The binder covers one flank of a BIG2 domain-containing protein, where the edge of a beta strand lies beside nonpolar side chains and a long loop. The binder is a 93-residue miniprotein with helices and a pair of strands.

Target: MMADTFKIYKEDTVIVEGASPLSITGVAANTQISAGTYKATRVKDNKESDKVDIPGFKTLPIAVTGVTLNKTTLAKIVGETEKLTATVVPANATDKTVTWTTSDAKIATVGADGTVKAIVGGSATITAKAGTKSATCEVTVKTAE

Starting binder: MSEEERRRIKEELRKVAEKMSASAQKAIEIMFKRDSEEMYESFLQMLESIKKDKNAAEYAPYFLMLMGGEVYLFFLDEEDLKFVDEIIKILKQ

The predicted pose of the binder on its target:
Amino acid sequence: MMADTFKIYKEDTVIVEGASPLSITGVAANTQISAGTYKATRVKDNKESDKVDIPGFKTLPIAVTGVTLNKTTLAKIVGETEKLTATVVPANATDKTVTWTTSDAKIATVGADGTVKAIVGGSATITAKAGTKSATCEVTVKTAE
Amino acid sequence: MSEEERRRIKEELRKVAEKMSASAQKAIEIMFKRDSEEMYESFLQMLESIKKDKNAAEYAPYFLMLMGGEVYLFFLDEEDLKFVDEIIKILKQ
Repeated sequence: MMADTFKIYKEDTVIVEGASPLSITGVAANTQISAGTYKATRVKDNKESDKVDIPGFKTLPIAVTGVTLNKTTLAKIVGETEKLTATVVPANATDKTVTWTTSDAKIATVGADGTVKAIVGGSATITAKAGTKSATCEVTVKTAE
Repeated sequence: MSEEERRRIKEELRKVAEKMSASAQKAIEIMFKRDSEEMYESFLQMLESIKKDKNAAEYAPYFLMLMGGEVYLFFLDEEDLKFVDEIIKILKQ
């Protein structure tokens, strides 16, 4: 006894067919797809059923897999600033928001745009985080002469 | 959801899957392979939708698993539908 097979339609064109499971490629991530955009039929004993609307669904986001910084160390004098640049991968991640923190804001601060400001002599670690991934930059601050 | 909760959910779902069709077993294993919280939430939402559609079992039961940029279509047979409530309970712990 052979298992049932299936056909998936978009706009009356078969886009994939075969035994379950089937996969559809080329659908945008994090996108609402309306009910009936895709239709399915079941093929049993060489007889194809009527088309049935596939319910609406939302595709999942593309997760961040890594974060890197343009610099992993900085040496600065009190009062100097430098903008760190974070690169989030993959480039098409759905949410590429980067949040910035400092281990010691008394020594060095970091703004929402990645701008580091040296405040007082010492060392601090700046962390950029996107999703569950992070990268760090070690900042050493010296007093002016 | 914690890593321990996901591990427990996987163990419970495997037990249920052993009683289901080969297609349903594949669906559950693909979900385990991707193992993201968003995927478990999407799976739960789809099962809730199937439960609400009284006609799902009569015509061509379908469920849809969504995994970031990839769309998998799993067709449950009538016997698999008996386990939908049990799976929902496991996912909602």

All structures and outcomes here are predicted by a model, and none is measured. Each mutant changes the incumbent, the best binder so far, and is compared with it.

## Mutant 1

What follows from Y to F at position 62, F to K at position 74 and F to Y at position 75? Binder Y62 has no steady contact and F74 rests on target P21. F75 sits among target F6, I8, S20, L22 and A40, with a backbone hydrogen bond to S20.

Computed binding goes down, and the model cannot place the binder reliably. A hydroxyl in the mostly nonpolar pocket of F75 may be costly, though the other changes could contribute.

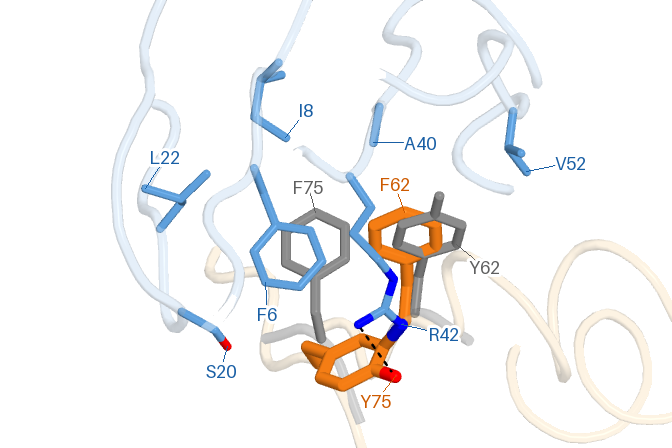
F to Y at position 75 and Y to F at position 62 near target F6, L22 and V52, with old side chains gray, new ones orange and target residues blue. These views use one predicted model apiece and draw its polar contacts as dashes; the text goes by what most predictions agree on, which may be fewer bonds.

## Mutant 2

How does the binder take L to M at position 66 and F to H at position 75? Its L66 grazes target L60, while F75 occupies the pocket by target F6 and L22.

Predicted binding is reduced, again without a trustworthy pose. Both mutants so far put a more polar ring at 75, suggesting that the pocket prefers plain hydrocarbon.

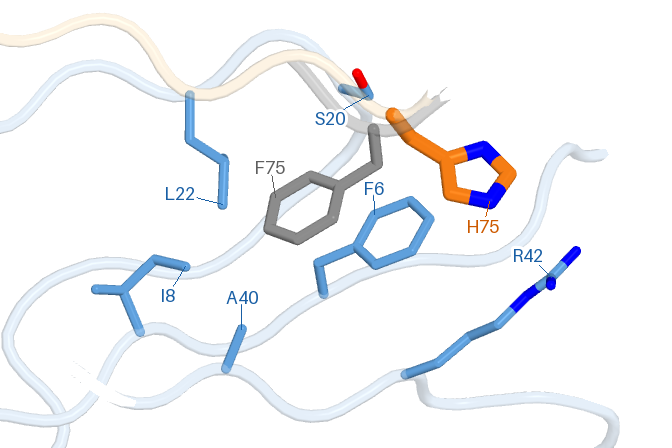
F to H at position 75, among target F6, I8, L22 and A40.

## Mutant 3

What about A to V at position 60, P to I at position 61 and L to R at position 73? The binder's loop residues A60 and P61 make no lasting contact. Its L73 lies against target I8, I24 and I54 and pairs backbones with L22.

Computed binding goes down sharply, and no dependable pose emerges. Burying a charge among isoleucines is the likeliest cause, although the loop changes are not tested separately.

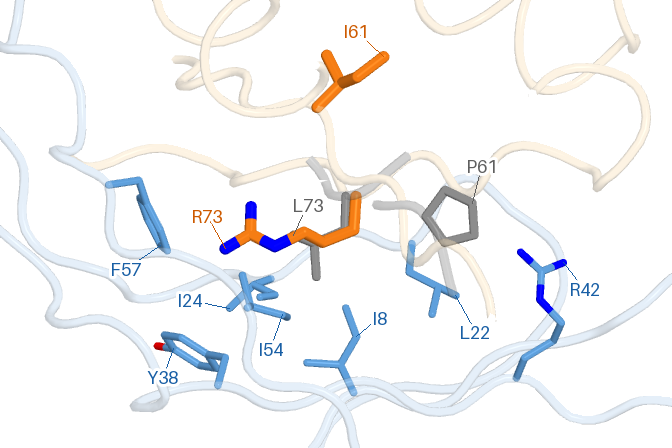
L to R at position 73 and P to I at position 61, with target I8, I24, R42 and I54.

## Mutant 4

Do E to P at position 38 and G to A at position 68 matter? Binder E38, in the third helix, brushes target L60, and G68, in a loop, touches nothing consistently.

Predicted binding is essentially unchanged. Neither new residue holds a contact, so little seems to be gained or lost.

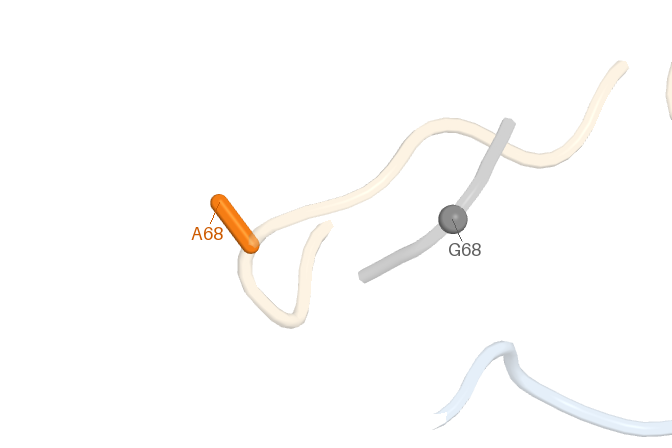
G to A at position 68, with the old binder laid onto the new pose and no target residue near enough to draw.

## Mutant 5

What do L to I at position 66 and E to D at position 70 do? Binder L66 and E70 just reach target L60 and I24, respectively.

Computed binding holds about level. I66 still skims target L60, and D70 skims I24 and T25. These conservative changes leave marginal contacts marginal.

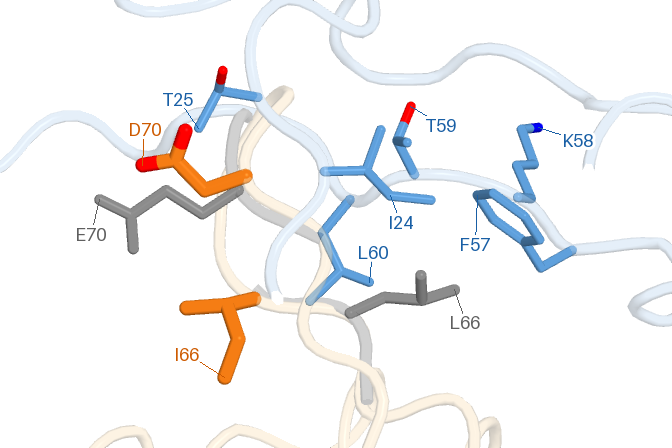
L to I at position 66 and E to D at position 70, beside target I24, T25 and L60.

## Mutant 6

What is the effect of S to Q at position 23 and M to R at position 67? Binder S23, in the second helix, hydrogen-bonds to target S20, and M67 lightly touches target L60.

Predicted binding stays much the same. Q23 gives up the hydrogen bond, R67 remains peripheral, and binder Y62 settles on target I54 and P55, perhaps offsetting the loss.

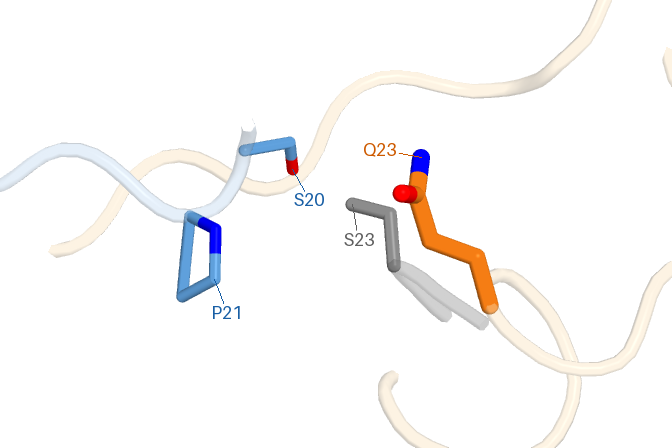
S to Q at position 23, near target S20 and P21.

## Mutant 7

How do A to P at position 60 and E to G at position 70 play out? Both are in binder loops: A60 has no stable contact, and E70 grazes target I24.

Predicted binding is improved, making this the incumbent. The pose shifts, and P60 nestles against target F6, A40, T41 and V52, while G70 still only grazes I24. Binder Y62 gains target I54 and P55, and F75 loses I8. Proline plausibly adds nonpolar contact while stiffening its loop, but glycine may share the credit.

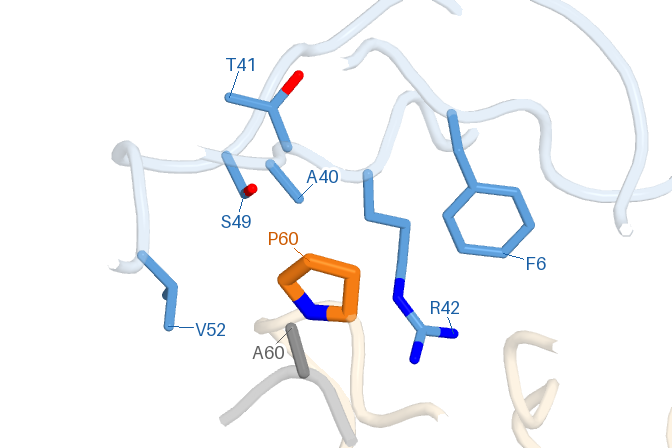
A to P at position 60, with target F6, A40, T41 and V52.

## Mutant 8

What happens with S to Q at position 23 and P to W at position 60? Binder S23 touches and hydrogen-bonds to target S20, and P60 sits against target F6, A40, T41 and V52.

The pair is predicted to impair binding. Q23 loses the hydrogen bond, and W60 lies on target R42 instead of in the proline's niche. As the pose shifts, binder Y62 loses target I54 and F75 regains I8. Since mutant 6 tolerates Q23, an oversized tryptophan is the stronger suspect.

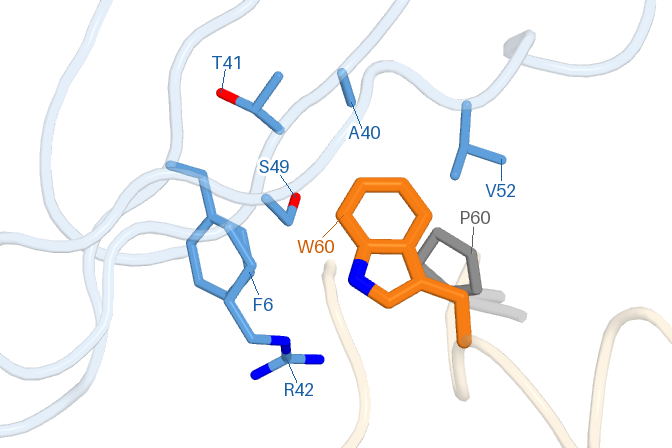
P to W at position 60 near target F6, R42 and V52, with the old binder laid onto the new pose.

## Mutant 9

What comes of L to P at position 66, G to I at position 68 and V to A at position 71? Binder L66 now rests on target F57, K58 and L60, and G68 brushes L60. V71 touches target F57 and pairs backbones with I24.

Computed binding goes up, and all three changes carry forward. I68 packs against target L60 and I62, A71 keeps the valine's contacts, and P66 touches only lightly. New backbone hydrogen bonds join binder M67 to target L60, G69 to G26 and A57 to R42, while binder Y72 leaves target S23. The reshaped turn probably fits more closely, though no single change can be credited.

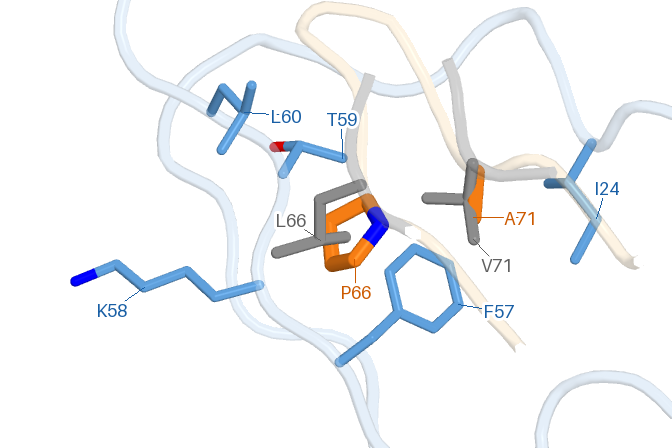
V to A at position 71 and L to P at position 66, near target I24, F57 and L60.

## Mutant 10

Where do L to Y at position 64, F to Y at position 74 and L to F at position 76 lead? Binder L64 leans on target F57, F74 leans on P21, and L76 has no steady partner.

Predicted binding is reduced. Yet Y64 keeps target F57, adds P55 and hydrogen-bonds to the G56 backbone. Y74 stays on P21, and the F76 backbone bonds to R42. These contacts do not explain the decline.

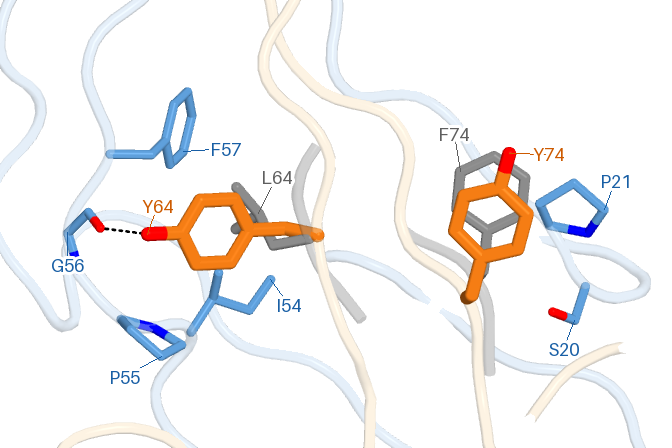
L to Y at position 64 and F to Y at position 74, with target P21, P55, G56 and F57.

## Mutant 11

What does Y to F at position 62 do alone? Binder Y62, in the first strand, lies on target P55.

Computed binding scarcely moves. F62 touches target I54 and P55, so the hydroxyl appears dispensable. This points toward positions 74 and 75 as the source of trouble in mutant 1.

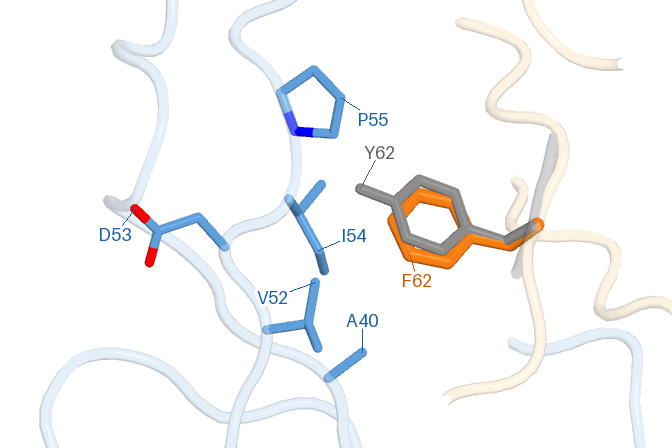
Y to F at position 62, beside target I54 and P55.

## Mutant 12

How does Y to I at position 59 fare? Binder Y59, in a loop, touches target V52 and makes a backbone hydrogen bond to R42.

This change is predicted to improve binding and joins the incumbent. I59 packs against target A40, T41, R42 and V52, where a compact branched side chain seems to fit better than a ring. Binder E58 gains target V52 and a hydrogen bond to the D50 backbone, and L64 reaches I54. In exchange, binder P60 leaves target T41 and V52, and the backbone bonds from 57 and 59 to R42 disappear.

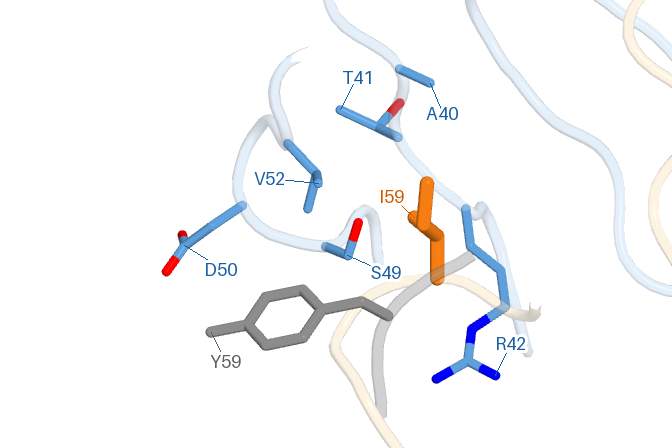
Y to I at position 59, among target A40, T41, R42 and V52.

## Mutant 13

Does Y to W at position 72 make a difference? Binder Y72, in the second strand, only skims target L22 and S23.

Predicted binding is about unchanged. W72 lies across target P21, L22 and S23, but extra aromatic surface apparently earns little here.

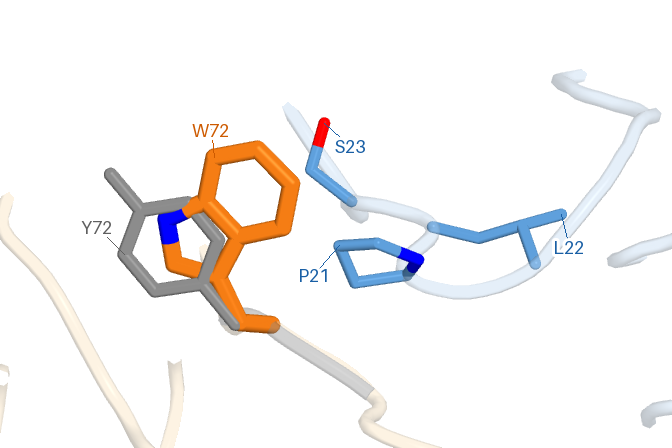
Y to W at position 72, over target P21, L22 and S23.

## Mutant 14

What results from R to H at position 34 and E to Y at position 58? Binder R34 brushes target L60. E58 touches target V52 and hydrogen-bonds to the backbone of D50, close to that residue's like charge.

Computed binding goes down steeply. H34 still brushes target L60, while Y58 turns to S49 and bonds to R42 through its backbone. Binder L64 loses target I54 and P55. Disturbing this loop may cost more than relieving the repulsion saves, although H34 could also contribute.

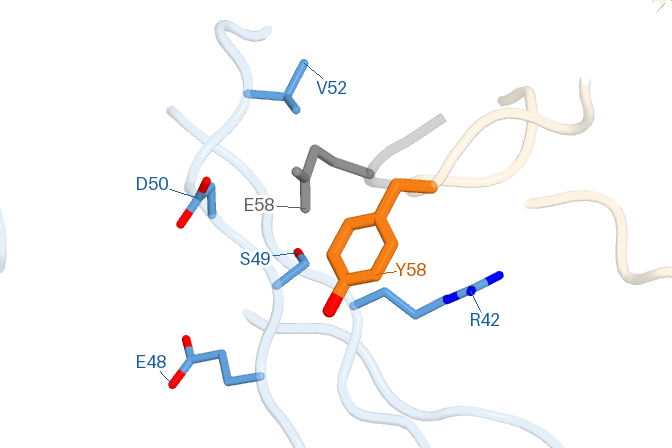
E to Y at position 58, near target R42, S49, D50 and V52.

## Mutant 15

What does F to P at position 75 bring? Binder F75 contacts target F6, S20 and L22, with its backbone hydrogen-bonded to S20.

Predicted binding is greatly reduced. P75 keeps target F6 and S20 but loses L22 and the hydrogen bond, and binder E58 loses its bond to D50. Proline lacks a backbone NH and is much smaller, so it probably harms both strand pairing and pocket filling.

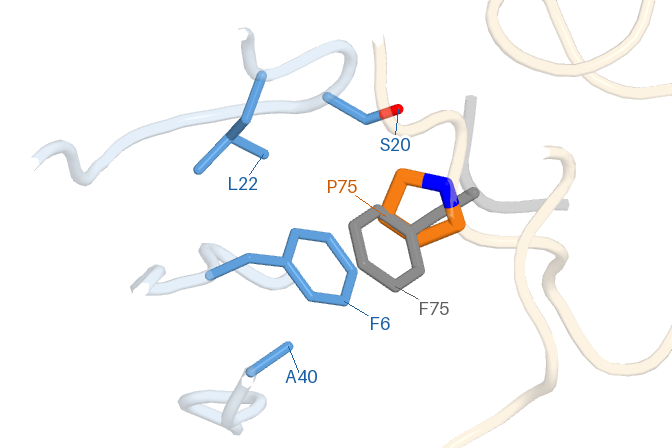
F to P at position 75, with target F6, S20 and L22.

## Mutant 16

What of L to G at position 64, P to D at position 66 and L to Y at position 73? Binder L64 covers target I54, P55 and F57, and P66 touches F57. L73 meets target I8, I24 and I54 and pairs backbones with L22.

Together they are predicted to impair binding severely. G64 loses all steady contact, D66 moves to target K58, and Y73 retains its partners except I8. Binder E58 also lets go of target D50 and V52. Thinner nonpolar packing is a likely cause, with the blame undivided.

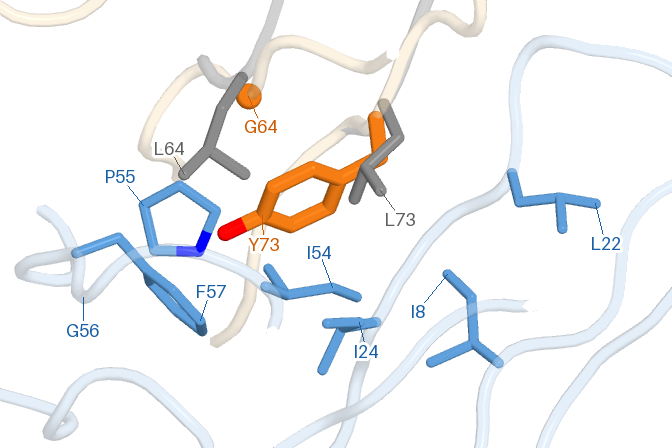
L to Y at position 73 and L to G at position 64, near target I8, I24, I54 and F57.

## Mutant 17

How does the binder respond to S to N at position 23 and Y to K at position 72? Its S23 touches and hydrogen-bonds to target S20, and Y72 grazes target L22 and S23.

Computed binding goes up, and this mutant becomes the incumbent. N23 keeps the hydrogen bond that the longer glutamine loses, and K72 lies on target P21. Binder E58 loses target V52, and L64 loses I54 and P55. The contacts do not clearly account for the gain or show which change supplies it.

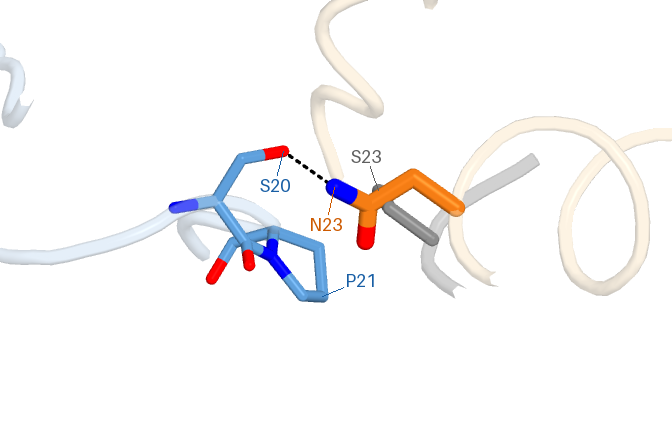
S to N at position 23, beside target S20 and P21.

## Mutant 18

What is the consequence of D to G at position 53? Binder D53 sits in a loop with no regular target contact.

Predicted binding is reduced. G53 makes no contact either, and binder F75 even gains target A40. The interface offers no explanation, though glycine may loosen the binder's own loop.

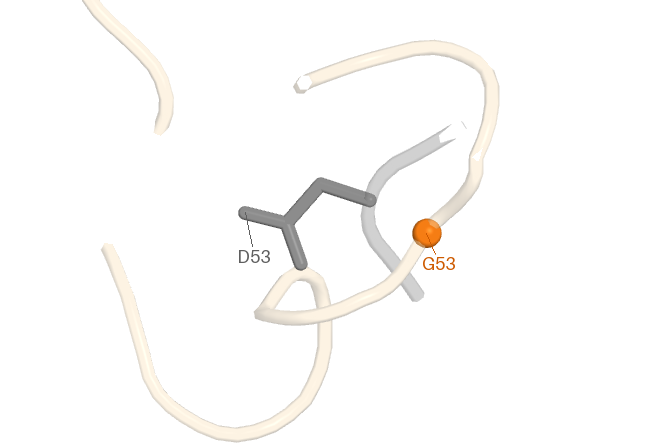
D to G at position 53, with no target residue close enough to draw.

## What the predictions favor

Mutant 17 is the best overall, carrying the changes from mutants 7, 9 and 12 along with its own. Its interface is confidently modelled, and its predicted binding is greatly improved over the start.

Final binder: MSEEERRRIKEELRKVAEKMSANAQKAIEIMFKRDSEEMYESFLQMLESIKKDKNAAEIPPYFLMPMIGGAKLFFLDEEDLKFVDEIIKILKQ

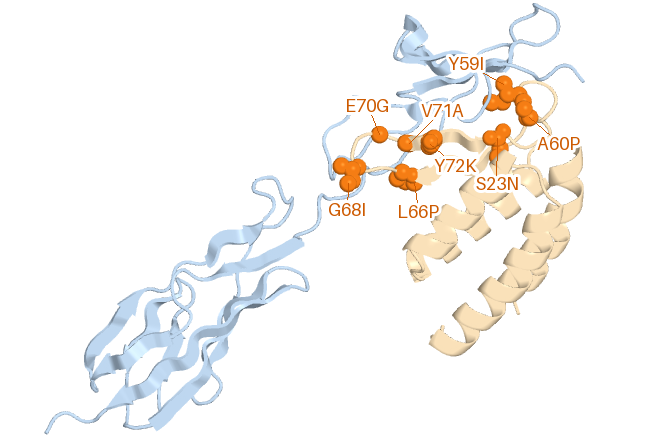
The final complex, with the target pale blue, the binder pale orange and side chains that differ from the start as orange spheres.

The predictions favor a binder strand that pairs with the target's edge, through backbone bonds from A71 to target I24, L73 to L22 and F75 to S20. They favor leucine at 73 against target I8, I24 and I54, and phenylalanine at 75 against F6 and L22, with binder F74 on target P21.

On one side, they favor compact nonpolar residues at binder 59 and 60, isoleucine and proline, against target F6, T41, R42 and V52. On the other, they favor a turn that sets binder I68 on target L60 and I62 and forms backbone bonds to L60, G26 and V27. Between these, a ring at binder 62 covers target P55 and leucine at 64 covers F57. A short polar side chain at 23 reaches target S20, and position 72 needs no ring.

The predictions disfavor proline at binder 75 and the loss of aspartate at 53 to glycine. With less certainty, since these changes come in groups, they argue against polar rings at 75, arginine or tyrosine at 73, tryptophan at 60, tyrosine at 58, and glycine or tyrosine at 64.